Biochemist: Which surface of the target does this nanobody cover? The target is limonene-1,2-epoxide hydrolase from Alphaproteobacteria: MSHRATLEALFDDWWAGRLEAIADRFAADAVWHFSAATKPPAIGREAIMAFLTAYAAGAVATRLRLLRAAEDGDTLFIEAVEDFDTAAGRSVLVPYAGVLTFRDGLITDWRDYFDRALVDGQITGTAALPDYAQDLLEPPGR

The starting nanobody is: DVQLQASGGGSVQAGGSLRLSCVASQNIDDFKFIGWYRQVPGSQRERVALIERGIPNYAGSVEGRFTISRDNAKNSIYLQMNNLKPEDSAVYYCRAYSKDDYWGQGTQVTVSS

The predicted pose of the binder on its target:
């Protein structure tokens, strides 16, 4: 199975609420920078499971969409969009780039890069994805 | 392909009630989530109520006043809106998600003071 296909299967587990299945796709010593440079990483399956559980408690109607991907050996580079509703009913739109490293079909490192301040502003209702950024929600060329 | 037909909008005075209906082209239990969103011009669409994996979920601003329900035999969901307020005025959309994201045509709800 390609690294892209493994990630797409992980996204399917996410919308299905199969949190343990998601965590099992990580190596036991995996490092997930789920908010690179702005929050401490989740290290190991226990911490990853704790992160997933906390995320699921605060997000409704989550969609994870993979726009583009490129593989270089065991490294997968992605452009993706995460969107969800807060408990208050606000939509949060997160275009992001990510870099995943695999070993033996398991994720050993995952780094997600996005604008954390824009995400926090959407959650609190003090910001929105600007009009000029709306094309980031689709693959380029359309 | 999924089709959603929303109806039941209208004008009412504050404190009044309306019931919205949405008929889907397939069984309600086939969707990951299905429910109601609303939009005021110049604002983003916001979630009002939806059923996700069989469990109803409400935005805080409507909890206790609105009730989402389903009738699987009629492939329908409903939104009972009680104690309506002027801030509930919006276009209401039925939305369903499985592998693709489906939106119905909007139905206008107008609540006057």
């Amino acid at each position: 199975m390609s690294h892209r296909a493994t990630l797409e299967a992980l996204f399917d587990d996410w919308w299905a609420g199969r949190l343990e299945a998601i965590a099992d796709r990580f190596a036991a010593d995996a490092v997930w920078h789920f908010s690179a440079a702005t929050k401490p990483p989740a290290i190991g399956r226990e911490a990853i499971m704790a992160f997933l559980t906390a995320y699921a408690a605060g997000a409704v109607a989550t969609r994870l969409r993979l726009l583009r991907a490129a593989e270089d050996g065991d490294t997968l580079f992605i452009e993706a969009v995460e969107d969800f509703d807060t408990a208050a009913g606000r939509s949060v739109l997160v275009p992001y780039a990510g870099v995943l490293t695999f070993r033996d079909g398991l994720i050993t490192d995952w780094r997600d890069y996005f604008d954390r301040a824009l995400v926090d502003g959407q959650i609190t209702g003090t910001a929105a994805l600007p009009d000029y950024a709306q094309d980031l929600l689709e693959p380029p060329g359309r | 392909d999924v089709q959603l037909q929303a109806s039941g909008g209208g004008s009412v005075q504050a404190g009044g009630s309306l019931r919205l209906s949405c008929v889907a082209s397939q069984n309600i239990d086939d969707f990951k989530f299905i429910g109601w969103y609303r939009q005021v011009p110049g604002s983003q669409r916001e979630r009002v109520a939806l059923i996700e994996r069989g469990i109803p979920n409400y935005a805080g601003s409507v909890e206790g006043r609105f009730t989402i329900s389903r009738d699987n035999a009629k492939n329908s969901i409903y939104l009972q809106m009680n104690n309506l307020k002027p801030e509930d005025s919006a276009v209401y959309y039925c939305r369903a998600y499985s592998k693709d994201d489906y939106w119905g045509q909007g139905t206008q709800v107008t609540v006057s003071s």

Structural biologist: It covers a patch of helix, strand and loop that includes the target's Trp15, Arg63 and Asp85. Numbering runs sequentially along each chain, without an antibody scheme. Every structure and outcome here is computed from models of the complex, not measured.

Biochemist: What does R53I do? The binder's Arg53, in CDR2, hydrogen-bonds to the backbone of the target's Trp15.

Structural biologist: It is predicted to bind far worse. The mutant has no reliable placement on the target, so its contacts are unknown. A branched hydrocarbon may suit this polar spot poorly.

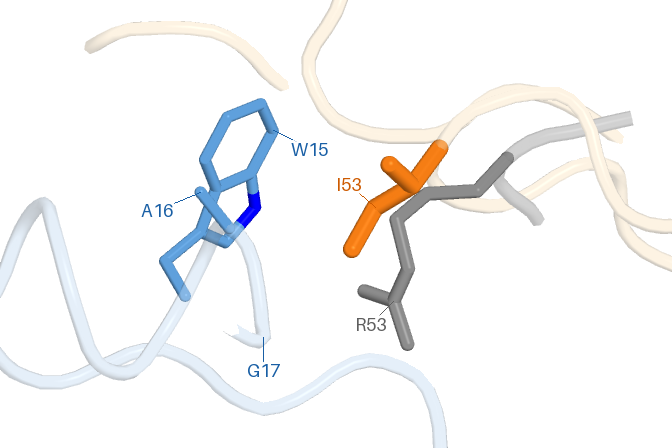
R53I near Trp15, Ala16 and Gly17, with the old side chain gray, the new one orange and target residues blue. The close-ups each come from a single predicted structure, whose polar contacts are dashed; the text goes by what most predictions agree on, which may be fewer bonds.

Biochemist: And Y97N, in CDR3? Tyr97 rests against the target's Arg63.

Structural biologist: That is predicted to improve binding, and the mutant becomes the parent sequence. Asn97 hydrogen-bonds to the target's Trp15. The binder's Lys32 and Arg53 gain backbone bonds to Trp15 and Ala16 respectively, and its Lys99 pairs with Asp12, though contact with Val60 is lost. A smaller polar residue probably lets the loops settle against this helix.

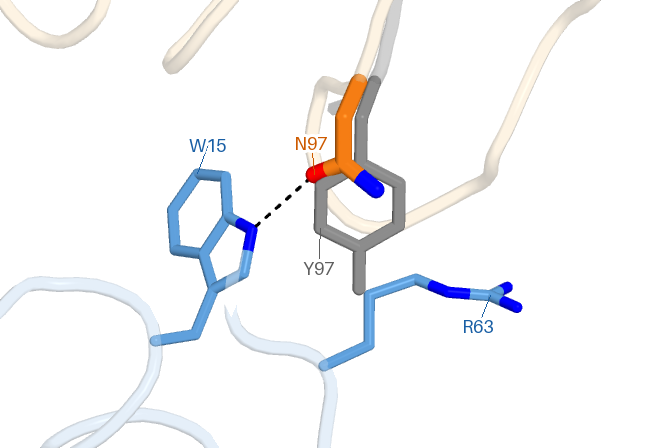
Y97N with the target's Trp15 and Arg63.

Biochemist: What about R53K? Arg53 now bonds to the backbone of both Trp15 and Ala16.

Structural biologist: It is predicted to be harmless but no better, so arginine stays. Lys53 has no lasting target contact, while the binder's Gln44 gains hydrogen bonds elsewhere. Arginine's bonds thus seem dispensable, and the contrast with isoleucine suggests that charge or flexibility matters more.

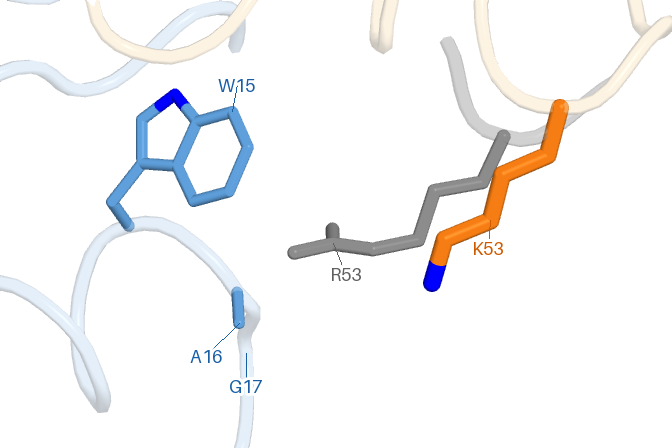
R53K beside the target's Trp15, Ala16 and Gly17.

Biochemist: Asp101, in CDR3, lies against the target's Arg63 and forms a salt bridge with it. How does D101I fare?

Structural biologist: It scores far below the parent sequence, and no dependable binding arrangement emerges. The likely cost is replacing a complementary charge with a hydrophobic group beside arginine.

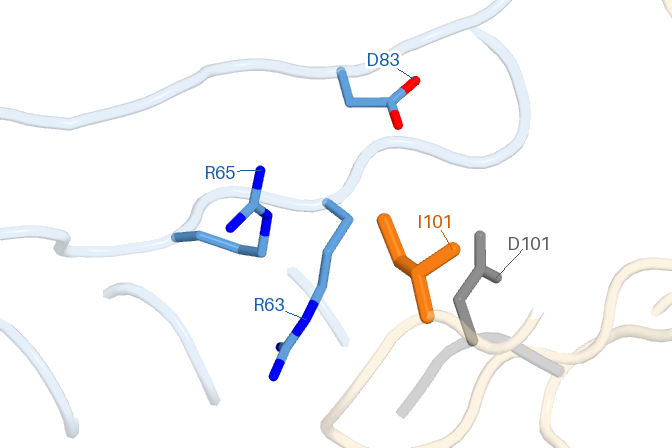
D101I with the target's Arg63, Arg65 and Asp83.

Biochemist: How about N97H, replacing the asparagine that bonds to Trp15?

Structural biologist: The substitution is predicted to weaken binding. His97 leans on Arg63 as tyrosine did, and the bonds to Trp15 from positions 97 and 32 disappear. A ring here seems to favor the earlier arrangement.

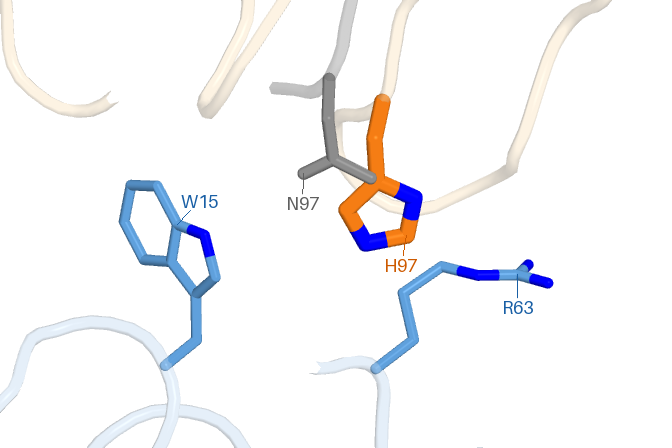
N97H with the target's Trp15 and Arg63.

Biochemist: In CDR1, Lys32 lies along Trp15 and hydrogen-bonds to the backbone of Trp15 and Thr62. What happens with K32W?

Structural biologist: It is predicted to bind worse. Trp32 still touches the target's Trp15, but both backbone bonds go, as does Asn97's bond. New contacts with the target's Val60 and Ala61 apparently cannot replace that polar network.

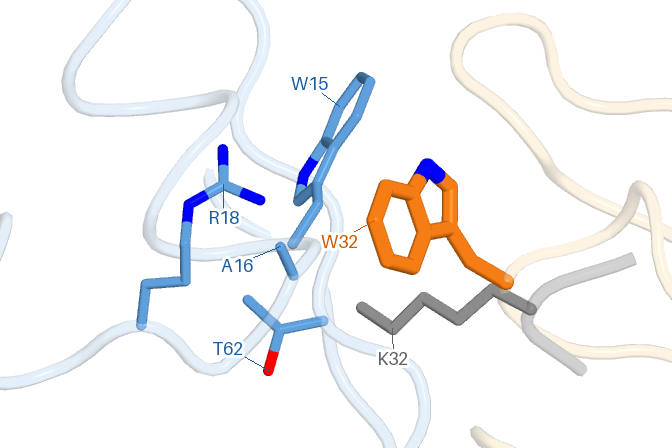
K32W among the target's Trp15, Ala16, Arg18 and Thr62.

Biochemist: Ala59, in CDR2, only grazes the target's Ala87, Ala88 and Gly89. What of A59G?

Structural biologist: It is predicted to be helpful and is carried forward. Gly59 just brushes Ala88. The binder's Gln44 gains backbone bonds to Ser91 and Leu129, and its Arg47 regains Val60, while Arg53 loses its Trp15 bond. A subtle repositioning is plausible, but the local contacts don't explain the gain.

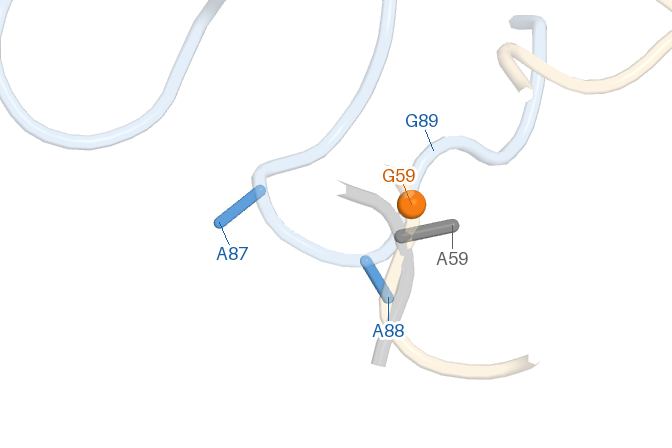
A59G beside the target's Ala87, Ala88 and Gly89.

Biochemist: Arg95, in CDR3, forms a salt bridge with the target's Asp83 but sits near the like charge of Arg63. What does R95T do?

Structural biologist: It is predicted to impair binding greatly. Thr95 hydrogen-bonds to Arg63, but the Asp83 bridge is gone, and the binder's Arg45 now lies near Arg63. The bridge is probably worth more than the repulsion costs.

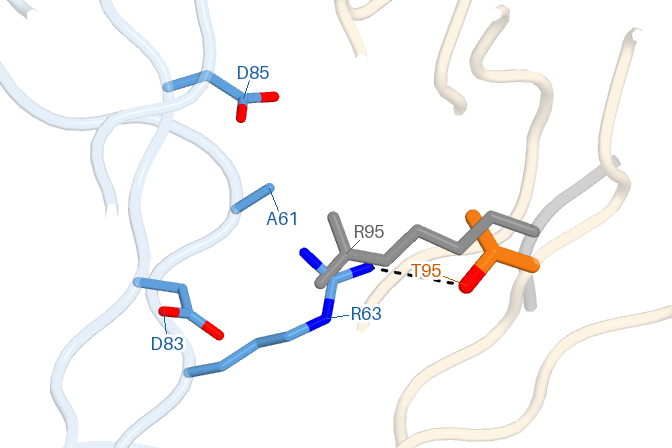
R95T with the target's Ala61, Arg63, Asp83 and Asp85.

Biochemist: And K32V? In this parent sequence, Lys32 touches Trp15 and bonds to its backbone.

Structural biologist: This mutant scores below the parent sequence. Val32 keeps the touch but cannot make the bond, and although Arg53 recovers its own bond to Trp15, that seems insufficient.

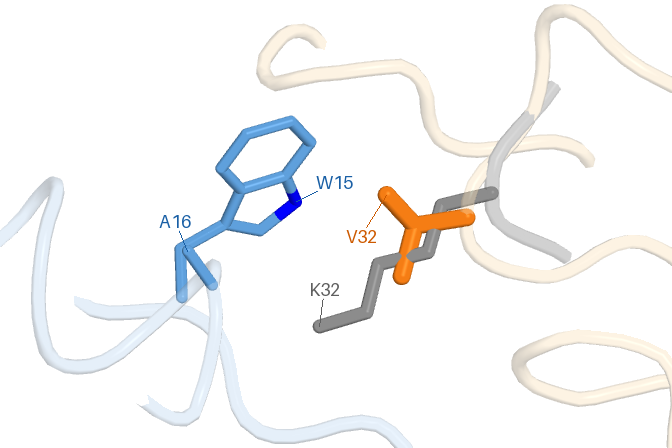
K32V beside the target's Trp15 and Ala16.

Biochemist: What about G59V, where glycine has only glancing contact with Ala88?

Structural biologist: Predicted binding is about the same, so glycine stays. Val59 sits against Ala88, while the binder's Gly60 loses its backbone bond to that residue. Gains and losses may cancel. Since valine is tolerated, small size alone cannot explain glycine's advantage over alanine.

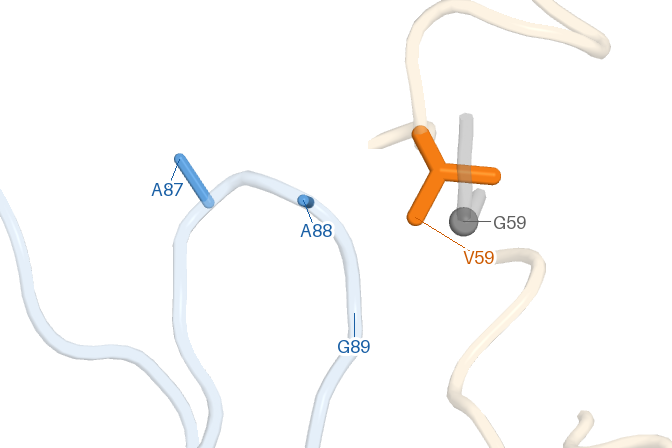
G59V beside the target's Ala87, Ala88 and Gly89.

Biochemist: Phe33, in CDR1, rests on the target's Ala61. How does F33D do?

Structural biologist: It is predicted to be very harmful. Asp33 hardly reaches Ala61, and the backbone bonds made by the binder's Lys32 and Gly60 are lost. A short, charged group is presumably poor cover for this nonpolar spot.

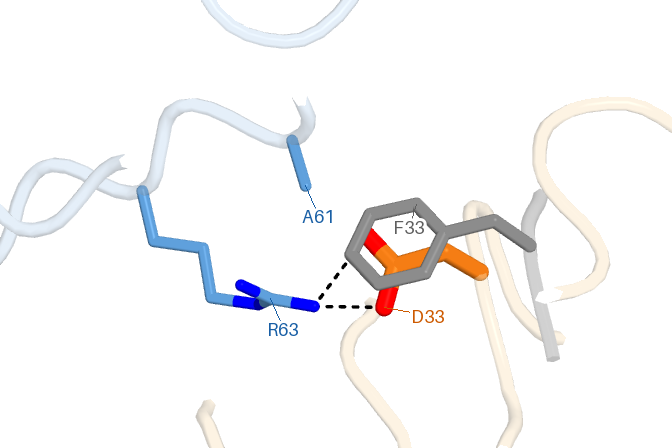
F33D with the target's Ala61 and Arg63.

Biochemist: And K32R, in place of the lysine that touches Trp15 and bonds to its backbone?

Structural biologist: It scores about level with the parent sequence, which is kept. Arg32 preserves both interactions and adds a backbone bond to Thr62, while Gln44 loses its backbone bonds. Another long, positive donor can apparently do lysine's job.

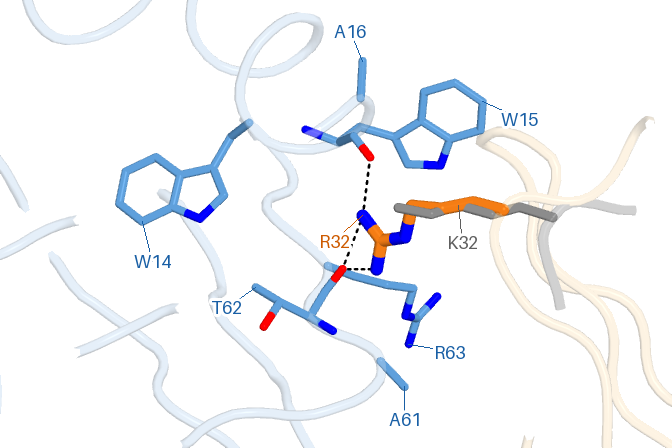
K32R among the target's Trp14, Trp15, Ala16, Ala61, Thr62 and Arg63.

Biochemist: What does N97D do? Asn97 hydrogen-bonds to Trp15.

Structural biologist: It is predicted to strengthen binding, giving a new parent sequence. Asp97 keeps the bond, nestles against Trp15 and forms a salt bridge with Arg63. The binder's Lys32 and Arg53 also add contacts. Aspartate likely works by keeping asparagine's shape while complementing the target's positive charge.

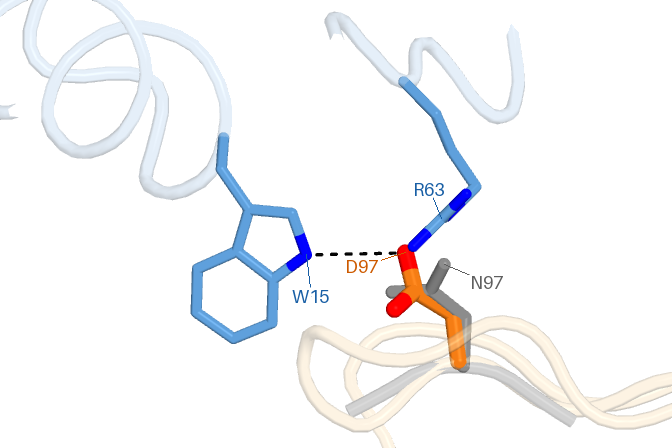
N97D with the target's Trp15 and Arg63.

Biochemist: How does K32R fare alongside Asp97? Lys32 now touches Trp15 and bonds to the backbone of Trp15 and Thr62.

Structural biologist: Again predicted binding is essentially unchanged, and lysine stays. Arg32 keeps the Trp15 contact and the Thr62 bond, though not the Trp15 bond. Either backbone partner may suffice.

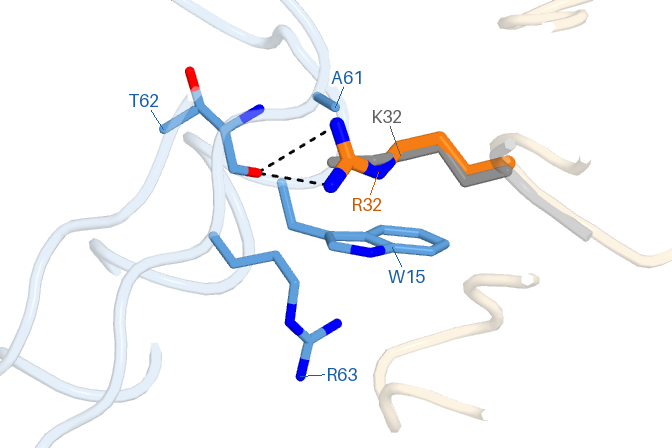
K32R with the target's Trp15, Ala61, Thr62 and Arg63.

Biochemist: And K32P, replacing that same lysine and its backbone bonds?

Structural biologist: The mutant is predicted to bind far worse. Pro32 touches Trp15 but donates no hydrogen bond, and the binder's Glu52 and Arg53 lose their bonds to Ala61 and Ala16. Proline may also distort CDR1, which could explain the size of the loss.

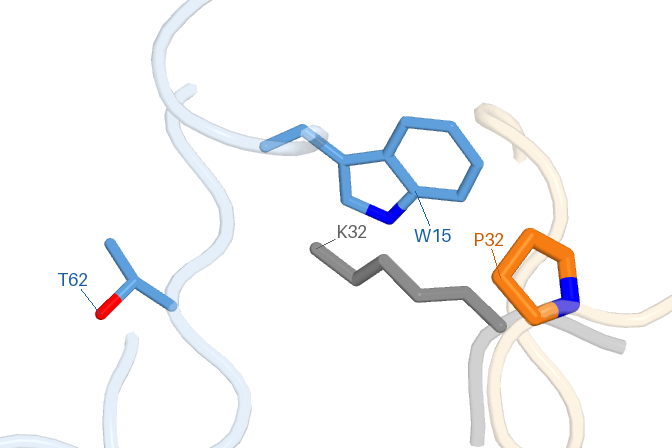
K32P with the target's Trp15 and Thr62.

Biochemist: Asp97 bonds to Trp15, rests against it and pairs with Arg63. What about D97E?

Structural biologist: It scores far below the parent sequence. Glu97 keeps all those interactions and also presses on Arg63, but the binder's Lys99 loses its backbone bond to Arg63, and Arg45 its bond to Ser91. The extra methylene may displace the loop, though the contacts don't fully explain so large a drop.

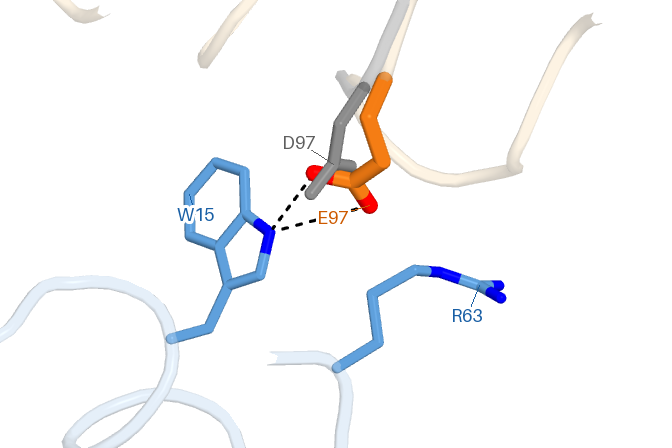
D97E with the target's Trp15 and Arg63.

Biochemist: Which design comes out best overall?

Structural biologist: The one carrying A59G and aspartate at 97, reached through Y97N and then N97D. It is predicted to bind far better than the start, with a confidently modeled interface. Its sequence is: DVQLQASGGGSVQAGGSLRLSCVASQNIDDFKFIGWYRQVPGSQRERVALIERGIPNYGGSVEGRFTISRDNAKNSIYLQMNNLKPEDSAVYYCRADSKDDYWGQGTQVTVSS

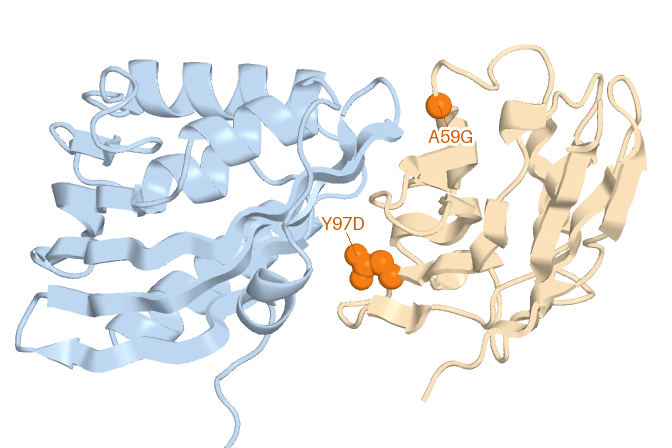
The final complex, with the target pale blue, the binder pale orange and side chains that differ from the start as orange spheres.

Biochemist: So what does this target want from a binder?

Structural biologist: The predictions favor short, polar and charged contacts around the target's Trp15 and Arg63, above all aspartate at binder position 97. They favor lysine or arginine at 32 to reach the target backbone, and either of those at 53. They also support keeping Phe33 over Ala61, Arg95 paired with Asp83, and Asp101 beside Arg63, although each faces just one alternative. At 59, glycine or valine serves.

In the model, the binder's framework contributes too, with Tyr37 and Arg47 holding Asp85, Arg45 pairing with Asp83, and Gln44 reaching Ser91, Gln122 and Leu129, but no substitution tests these. The predictions argue against rings or glutamate at 97, tryptophan, valine or proline at 32, isoleucine at 53 or 101, threonine at 95 and aspartate at 33.